# A nanobody at the helix and loop of a bacterial target

A loop proline, flanked by a glutamate and a glutamine, marks this site on a bacterial endonuclease/exonuclease/phosphatase domain-containing protein. Nearby runs a helix rich in charged side chains. The binder is a 112-residue nanobody.

Target: MKLLTLNTHSLIIPEHEAKREIFVDFIAKEQPEVFALQEVNQTASAPLLGEVPAGYYPCPGNNVPLKADNHAAAVAKMLAQRGIHYDWSWLPAKIGYDIYDEGAAVFSRTPITAAENLLLSKSDDYSCWKTRRTLGICAGDVWYYTVHLGWWKDEVEPFAPQWETLSRAAGAKKTAFLLGDFNSEADVRGEGYDLVLRSGWQDTYRLAQERDEGYTVVQAIDGWRDAPDAEAKKRIDQIWCSKAVPVKSSRVVFNGLREPQVSDHAGVLIEL

Starting nanobody: EVQLVESGGGLVQAGGSLRLSCVASGITLSGRLLAWYRQPPGNERDWVATIYKSLIQYADSVKGRFTVSRDNAKNTLYLQMNSLEPEDTATYYCWDIKARIWGQGTLVTVSS

Co-folded model of the target and the binder:
Amino acid sequence: MKLLTLNTHSLIIPEHEAKREIFVDFIAKEQPEVFALQEVNQTASAPLLGEVPAGYYPCPGNNVPLKADNHAAAVAKMLAQRGIHYDWSWLPAKIGYDIYDEGAAVFSRTPITAAENLLLSKSDDYSCWKTRRTLGICAGDVWYYTVHLGWWKDEVEPFAPQWETLSRAAGAKKTAFLLGDFNSEADVRGEGYDLVLRSGWQDTYRLAQERDEGYTVVQAIDGWRDAPDAEAKKRIDQIWCSKAVPVKSSRVVFNGLREPQVSDHAGVLIEL
Amino acid sequence: EVQLVESGGGLVQAGGSLRLSCVASGITLSGRLLAWYRQPPGNERDWVATIYKSLIQYADSVKGRFTVSRDNAKNTLYLQMNSLEPEDTATYYCWDIKARIWGQGTLVTVSS
Repeated sequence: MKLLTLNTHSLIIPEHEAKREIFVDFIAKEQPEVFALQEVNQTASAPLLGEVPAGYYPCPGNNVPLKADNHAAAVAKMLAQRGIHYDWSWLPAKIGYDIYDEGAAVFSRTPITAAENLLLSKSDDYSCWKTRRTLGICAGDVWYYTVHLGWWKDEVEPFAPQWETLSRAAGAKKTAFLLGDFNSEADVRGEGYDLVLRSGWQDTYRLAQERDEGYTVVQAIDGWRDAPDAEAKKRIDQIWCSKAVPVKSSRVVFNGLREPQVSDHAGVLIEL
Repeated sequence: EVQLVESGGGLVQAGGSLRLSCVASGITLSGRLLAWYRQPPGNERDWVATIYKSLIQYADSVKGRFTVSRDNAKNTLYLQMNSLEPEDTATYYCWDIKARIWGQGTLVTVSS
């Protein structure tokens, strides 16, 4: 059983359509049971999507219609064109870069039987770029959450209250996986990584029998060029489980070693 | 019928160079998303390089030594391999990602 997460930076990155094709080709090869995507965008002013790809599970409280250029819908359609079925859901939280409905998605080979819409930020203002939501889905009696949390030291929307809300909701499930961009560096003590660990969640990277160096960001991100540690290697994309499970391997994907870069983040692929 | 045919493989000593060719028929390579992969003996296929318009990416293990290029007039994708190492020994394949078409492969053997 394989799980994958990727912060896609979709529609924004140069050569986005080619990079999406590379991503889908990898998914078609590896066929993870579940994969979670963050920064899953559509152009807010785009025409409505005509034909919705099969397997779409509407998330409760999502009143934003799918648009013709929705990144998750494009992925679902491209997989279907390869004869590969995934159930999928998409949940936007805000307007990104003034022109996108910015959201997150979860894809599952096992049918989705429920979905959850969690407001994590203090703000519920769709026009506020710091508004954050998490989408969770239930498949095979296991919950999977696509995660995109705020920064530890954010003065307006800090990590800790967002984590508390997520941990309470996901921790109430019998078994839950959190897949995504935690924006908290795994090598930094006394911040978000340690809070997640202290909350009783199990880092699948640490559980893995075989693992690589784990870094998902290895170069300056444009908005962080002048920040301290802007060029430091970081493991901020992570997969956590509510309980200890056997993990065979954890590997960074799309980092230029075995797969091309397709985002300003690399992804994480685990095998249970 | 669409076909991709690799050629240019052979035996070369470490530090040497080879140029691989991938000739297409039944499709035009211009503007397509194309890749080079290699399969070391007894191992899985590994990504080597990707080309699409201005997007050119290399696996870290070959960066600075290998160069991908395309000759649209000859409908041919090239892989120039310099400073070859024994670890580069593999069967090399070209791949059309969107059409999901592999070539037949060309063997490269790098002796120490």

All structures and effects here are computed predictions, not measurements. Numbering is sequential along each chain rather than by an antibody scheme.

The nanobody's CDR1 and CDR3 face the target's helical residues A18, E21, I22, D25 and R82. Its framework residues W47 and D60 meet the target loop from G256 to Q261, while CDR2 spans both regions. Each variant is made from the baseline, the best design so far, and compared with it.

## 1. Position 57

Q to S at position 57, in CDR2, is expected to reduce affinity sharply. The glutamine lies against target Q261 and hydrogen-bonds to its backbone. Serine is probably too short to do either, though the variant has no reliable placement to confirm this.

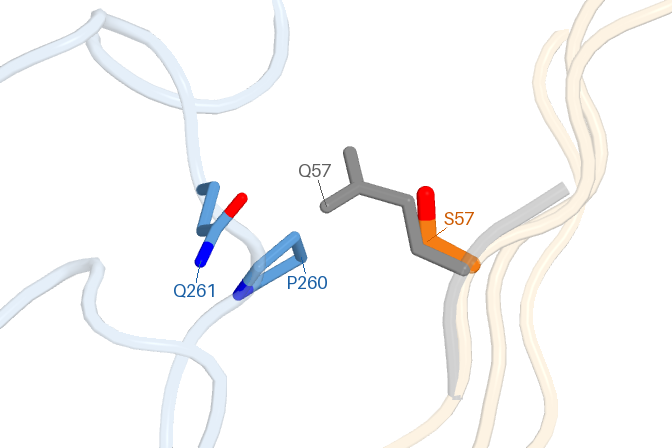
Q to S at 57, overlaid on the baseline pose near target P260 and Q261, with the old side chain gray, the new orange and target residues blue. In every panel, a dashed line is a polar contact in that particular model; the discussion ignores those that don't recur across predictions.

## 2. Position 98

K to Y at position 98, in CDR3, gives a much poorer predicted binder. The lysine rests against target E21, whose charge it complements. Tyrosine removes that charge and adds a rigid ring; with the binding mode now uncertain, either could be responsible.

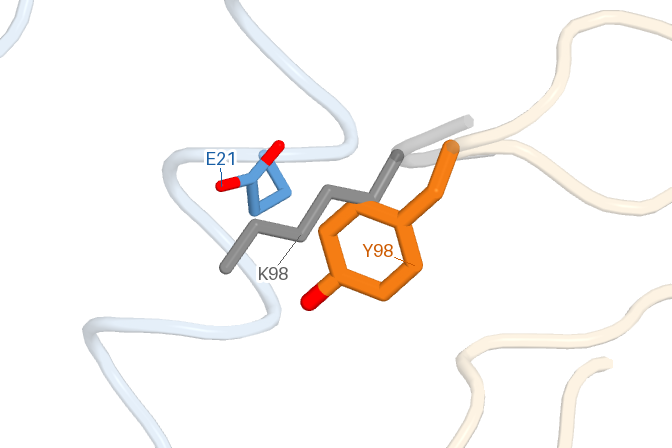
K to Y at 98, with target E21.

## 3. Position 33

With L to T at position 33, in CDR1, predicted affinity decreases steeply. Leucine nestles against target A18, E21 and I22. No dependable complex emerges with threonine, which is likely too small and polar to cover this patch.

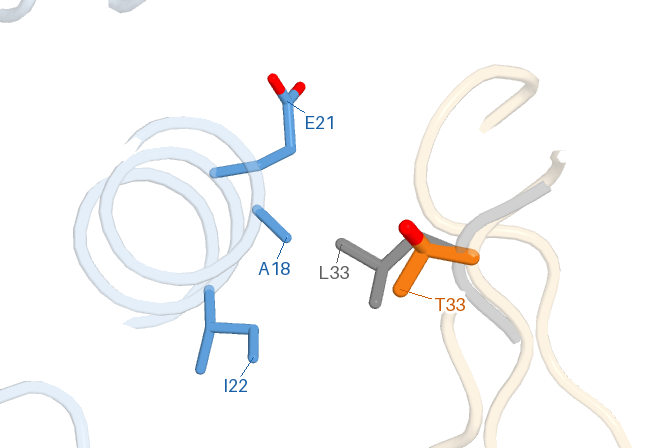
L to T at 33, overlaid on the baseline pose beside target A18, E21 and I22.

## 4. Position 98

K to G at position 98 leaves predicted affinity about the same. Contact with target E21 nearly vanishes, while binder Q57 picks up target P260. The lysine thus seems dispensable, suggesting that tyrosine's problem is bulk rather than lost charge.

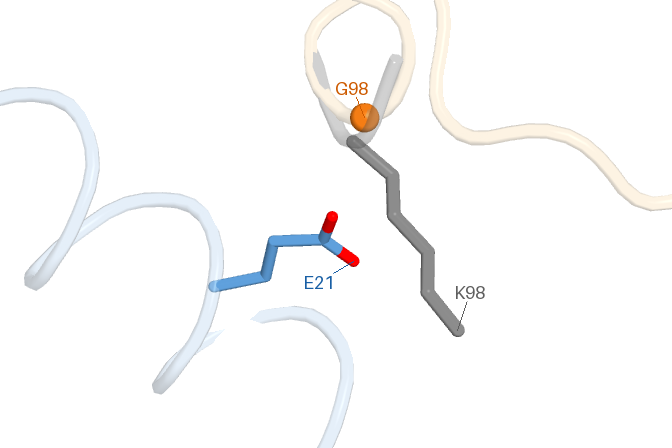
K to G at 98, with target E21.

## 5. Position 97

I to V at position 97, in CDR3, makes little difference to predicted binding. The shorter hydrophobic side chain keeps target D25 but gives up E21. Binder W95 loses its hydrogen bond to D25, and binder Q57 gains contact with target P260. The starting design remains the baseline.

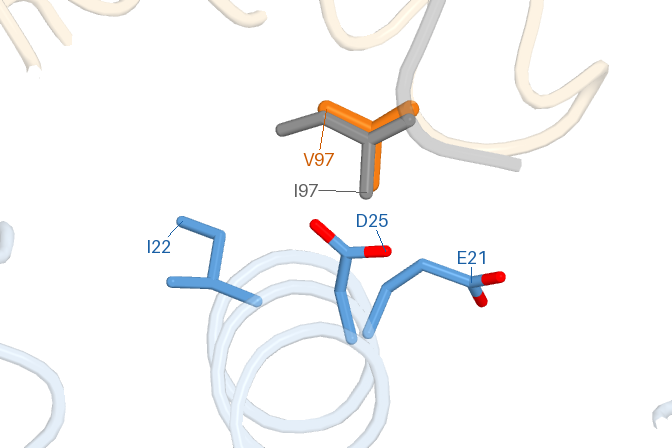
I to V at 97, with target E21, I22 and D25.

## 6. Position 52

Y to H at position 52, in CDR2, is expected to enhance affinity. Histidine keeps the tyrosine's contact with target A18 and adds a hydrogen bond to target E15. The backbones of binder S54 and L55 also bond to E15, and binder Q57 reaches target P260. The smaller ring plausibly lets CDR2 settle around the carboxylate. H52 is carried forward.

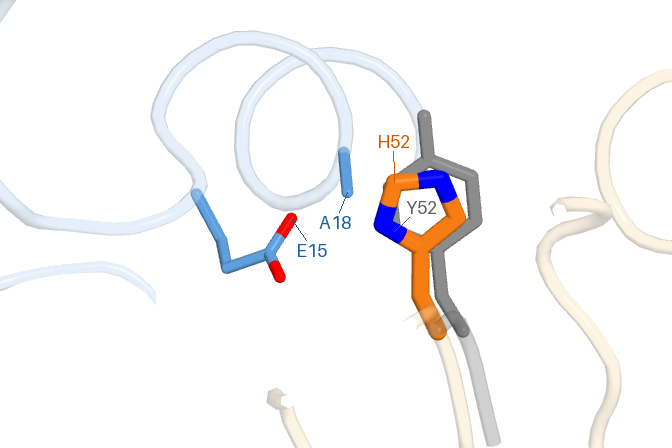
Y to H at 52, with target E15 and A18.

## 7. Positions 52 and 56

Together, H to N at position 52 and I to G at position 56 are predicted to weaken binding greatly. The complex cannot be placed reliably. Asparagine may not reproduce histidine's hold on target E15 and A18. Binder I56 has no lasting target contact, but glycine could loosen CDR2, so the blame cannot be assigned.

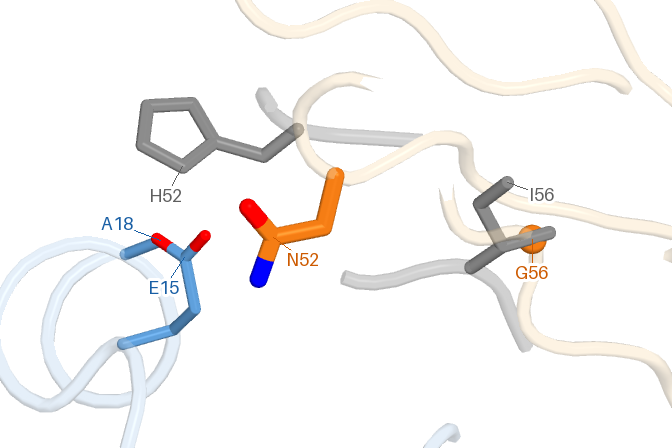
H to N at 52 and I to G at 56, overlaid on the baseline pose near target E15 and A18.

## 8. Position 95

W to Y at position 95, in CDR3, yields a far poorer predicted binder. In this baseline the tryptophan only grazes target D25, yet replacing it leaves no well-defined binding mode. The contacts do not explain so large an effect.

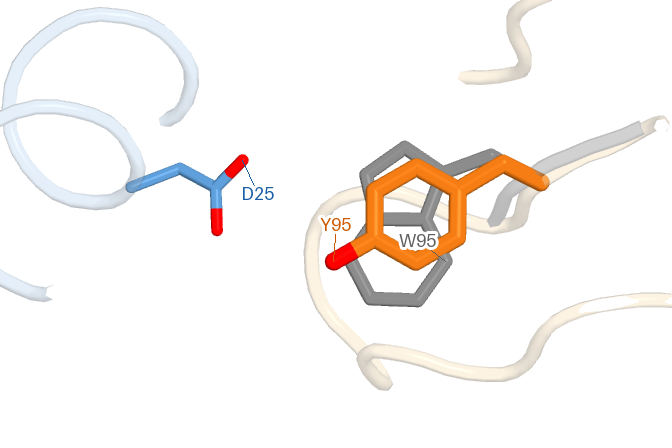
W to Y at 95, overlaid on the baseline pose beside target D25.

## 9. Position 50

After T to I at position 50, in CDR2, predicted affinity is essentially unchanged. Isoleucine sits against target I22 and P260, which threonine merely brushes. However, the backbone bonds from binder S54 and L55 to target E15 disappear, perhaps offsetting the hydrophobic gain. T50 stays.

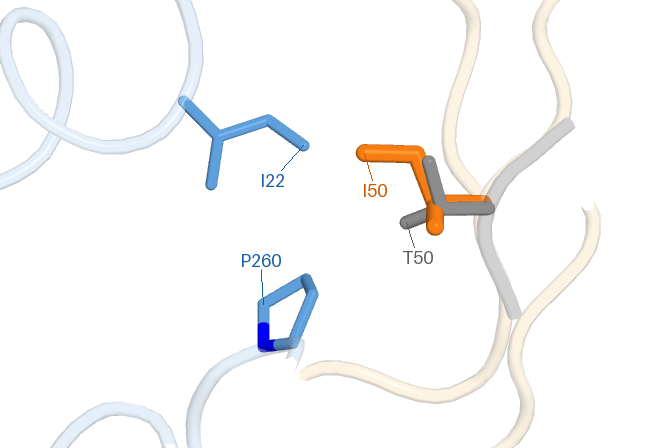
T to I at 50, with target I22 and P260.

## 10. Positions 95 and 100

When W to Y at position 95 accompanies R to Q at position 100, both in CDR3, predicted affinity increases. The tyrosine lies against target D25 and hydrogen-bonds to it. Binder R100 crowds target R82 with a like charge, whereas glutamine keeps the contact and forms a hydrogen bond.

Binder I97 gains contact with target E21 and a backbone bond to R82. Meanwhile, binder S54 and L55 lose their bonds to E15, and Q57 loses its packing with target Q261.

Since Y95 alone fares badly, relieving the repulsion may be what lets it work, but Q100 is never tested alone. Both mutations enter the baseline.

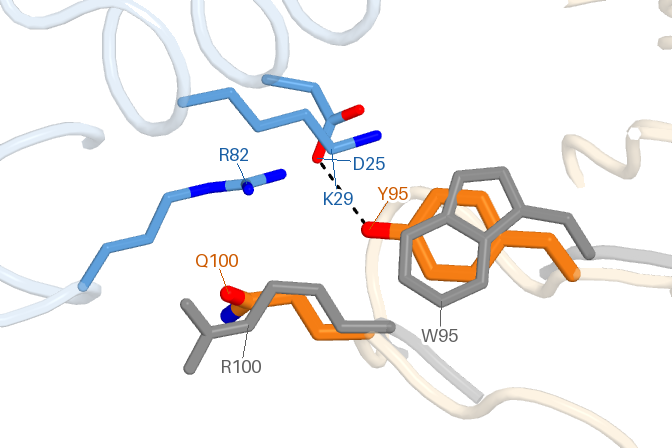
R to Q at 100 and W to Y at 95, with target D25, K29 and R82.

## 11. Positions 58 and 97

Combining Y to H at position 58, in CDR2, with I to D at position 97 is expected to reduce affinity severely. No convincing complex is found. Binder Y58 only skims target G256, whereas I97 lies against target E21 and D25. An aspartate beside those acids is the likelier culprit, though neither mutation is isolated.

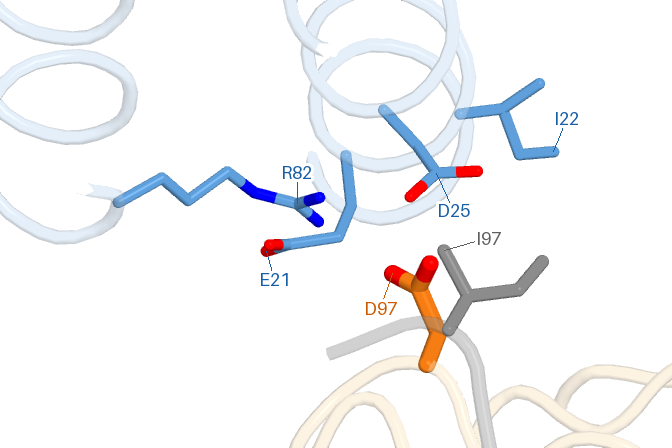
I to D at 97, overlaid on the baseline pose with target E21, I22, D25 and R82.

## 12. Position 54

With S to N at position 54, in CDR2, the nanobody is predicted to bind much more weakly. The serine has only marginal contact with target E15, and the variant's placement is uncertain. Contacts offer no explanation, although the turn may need a small residue.

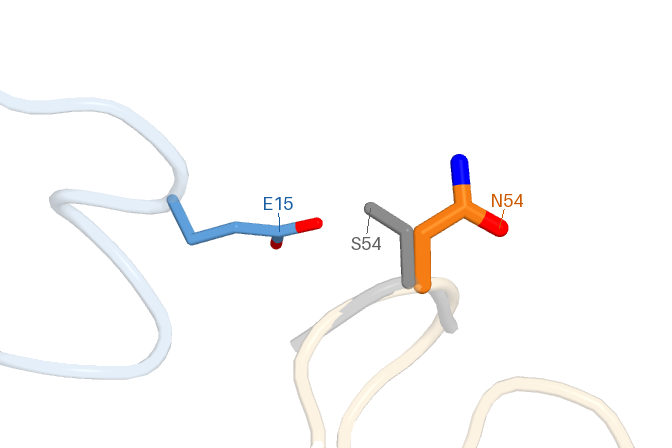
S to N at 54, overlaid on the baseline pose near target E15.

## 13. Position 97

I to Q at position 97 causes a large decrease in predicted affinity. Glutamine still contacts target E21 and D25, reaches I22 and hydrogen-bonds to D25, while binder Q57 regains packing with Q261. But the backbone bond to target R82 goes, and binder L33 and K98 both lose E21. Given valine's tolerance here, a longer polar side chain probably disturbs a fit suited to compact hydrophobic ones.

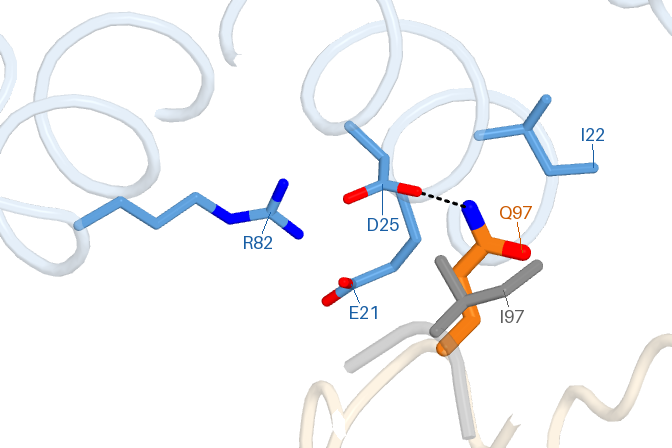
I to Q at 97, with target E21, I22, D25 and R82.

## 14. Position 57

Q to W at position 57 makes a far poorer predicted binder, with no trustworthy docked arrangement. The bulky indole presumably cannot reproduce glutamine's hydrogen bond to the target Q261 backbone. Taken with serine, this suggests that both reach and shape matter.

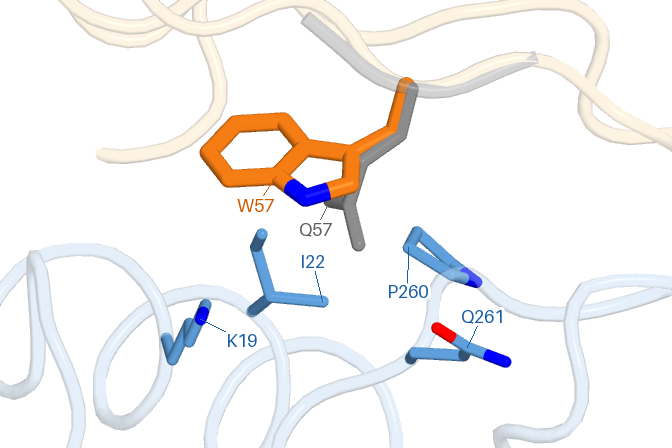
Q to W at 57, overlaid on the baseline pose with target K19, I22, P260 and Q261.

## 15. Position 55

With L to M at position 55, in CDR2, the nanobody is predicted to bind more tightly. Leucine touches target E15 and K19; methionine keeps only E15, while binder Q57 again nestles against target Q261. The flexible side chain may let CDR2 seat better, though the contacts do not settle this. M55 is kept.

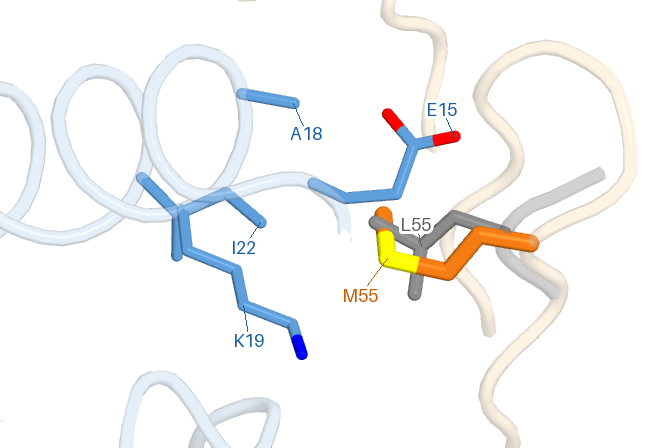
L to M at 55, with target E15, A18, K19 and I22.

## What the predictions favor

The best design overall carries H52, M55, Y95 and Q100. It has a confidently modelled interface and is a far better predicted binder than the start.

Final nanobody: EVQLVESGGGLVQAGGSLRLSCVASGITLSGRLLAWYRQPPGNERDWVATIHKSMIQYADSVKGRFTVSRDNAKNTLYLQMNSLEPEDTATYYCYDIKAQIWGQGTLVTVSS

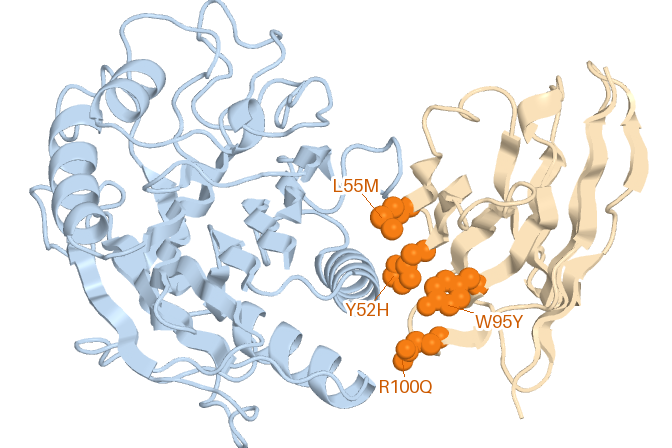
The final complex, with the target pale blue, the binder pale orange and side chains that differ from the start as orange spheres.

Along the target helix, the predictions favor leucine at binder position 33 over A18, E21 and I22, and a compact hydrophobic residue at 97 beside D25. Target E15 suits a hydrogen-bonding histidine at 52 and a flexible methionine at 55. Tyrosine at 95 bonds to target D25, but is favored only alongside neutral glutamine at 100, which in the final model touches target R82 without the earlier hydrogen bond.

At the target loop, binder Q57 bonds to the Q261 backbone. Binder W47 covers G256 and R258 to P260, and the binder D60 backbone bonds to G256; these framework contacts persist but are untested by mutation.

The predictions discourage a small polar residue at binder position 33, asparagine at 54, serine or tryptophan at 57, long polar or probably acidic side chains at 97, and a bulky ring at 98. Positive charge facing target R82 also looks unfavorable.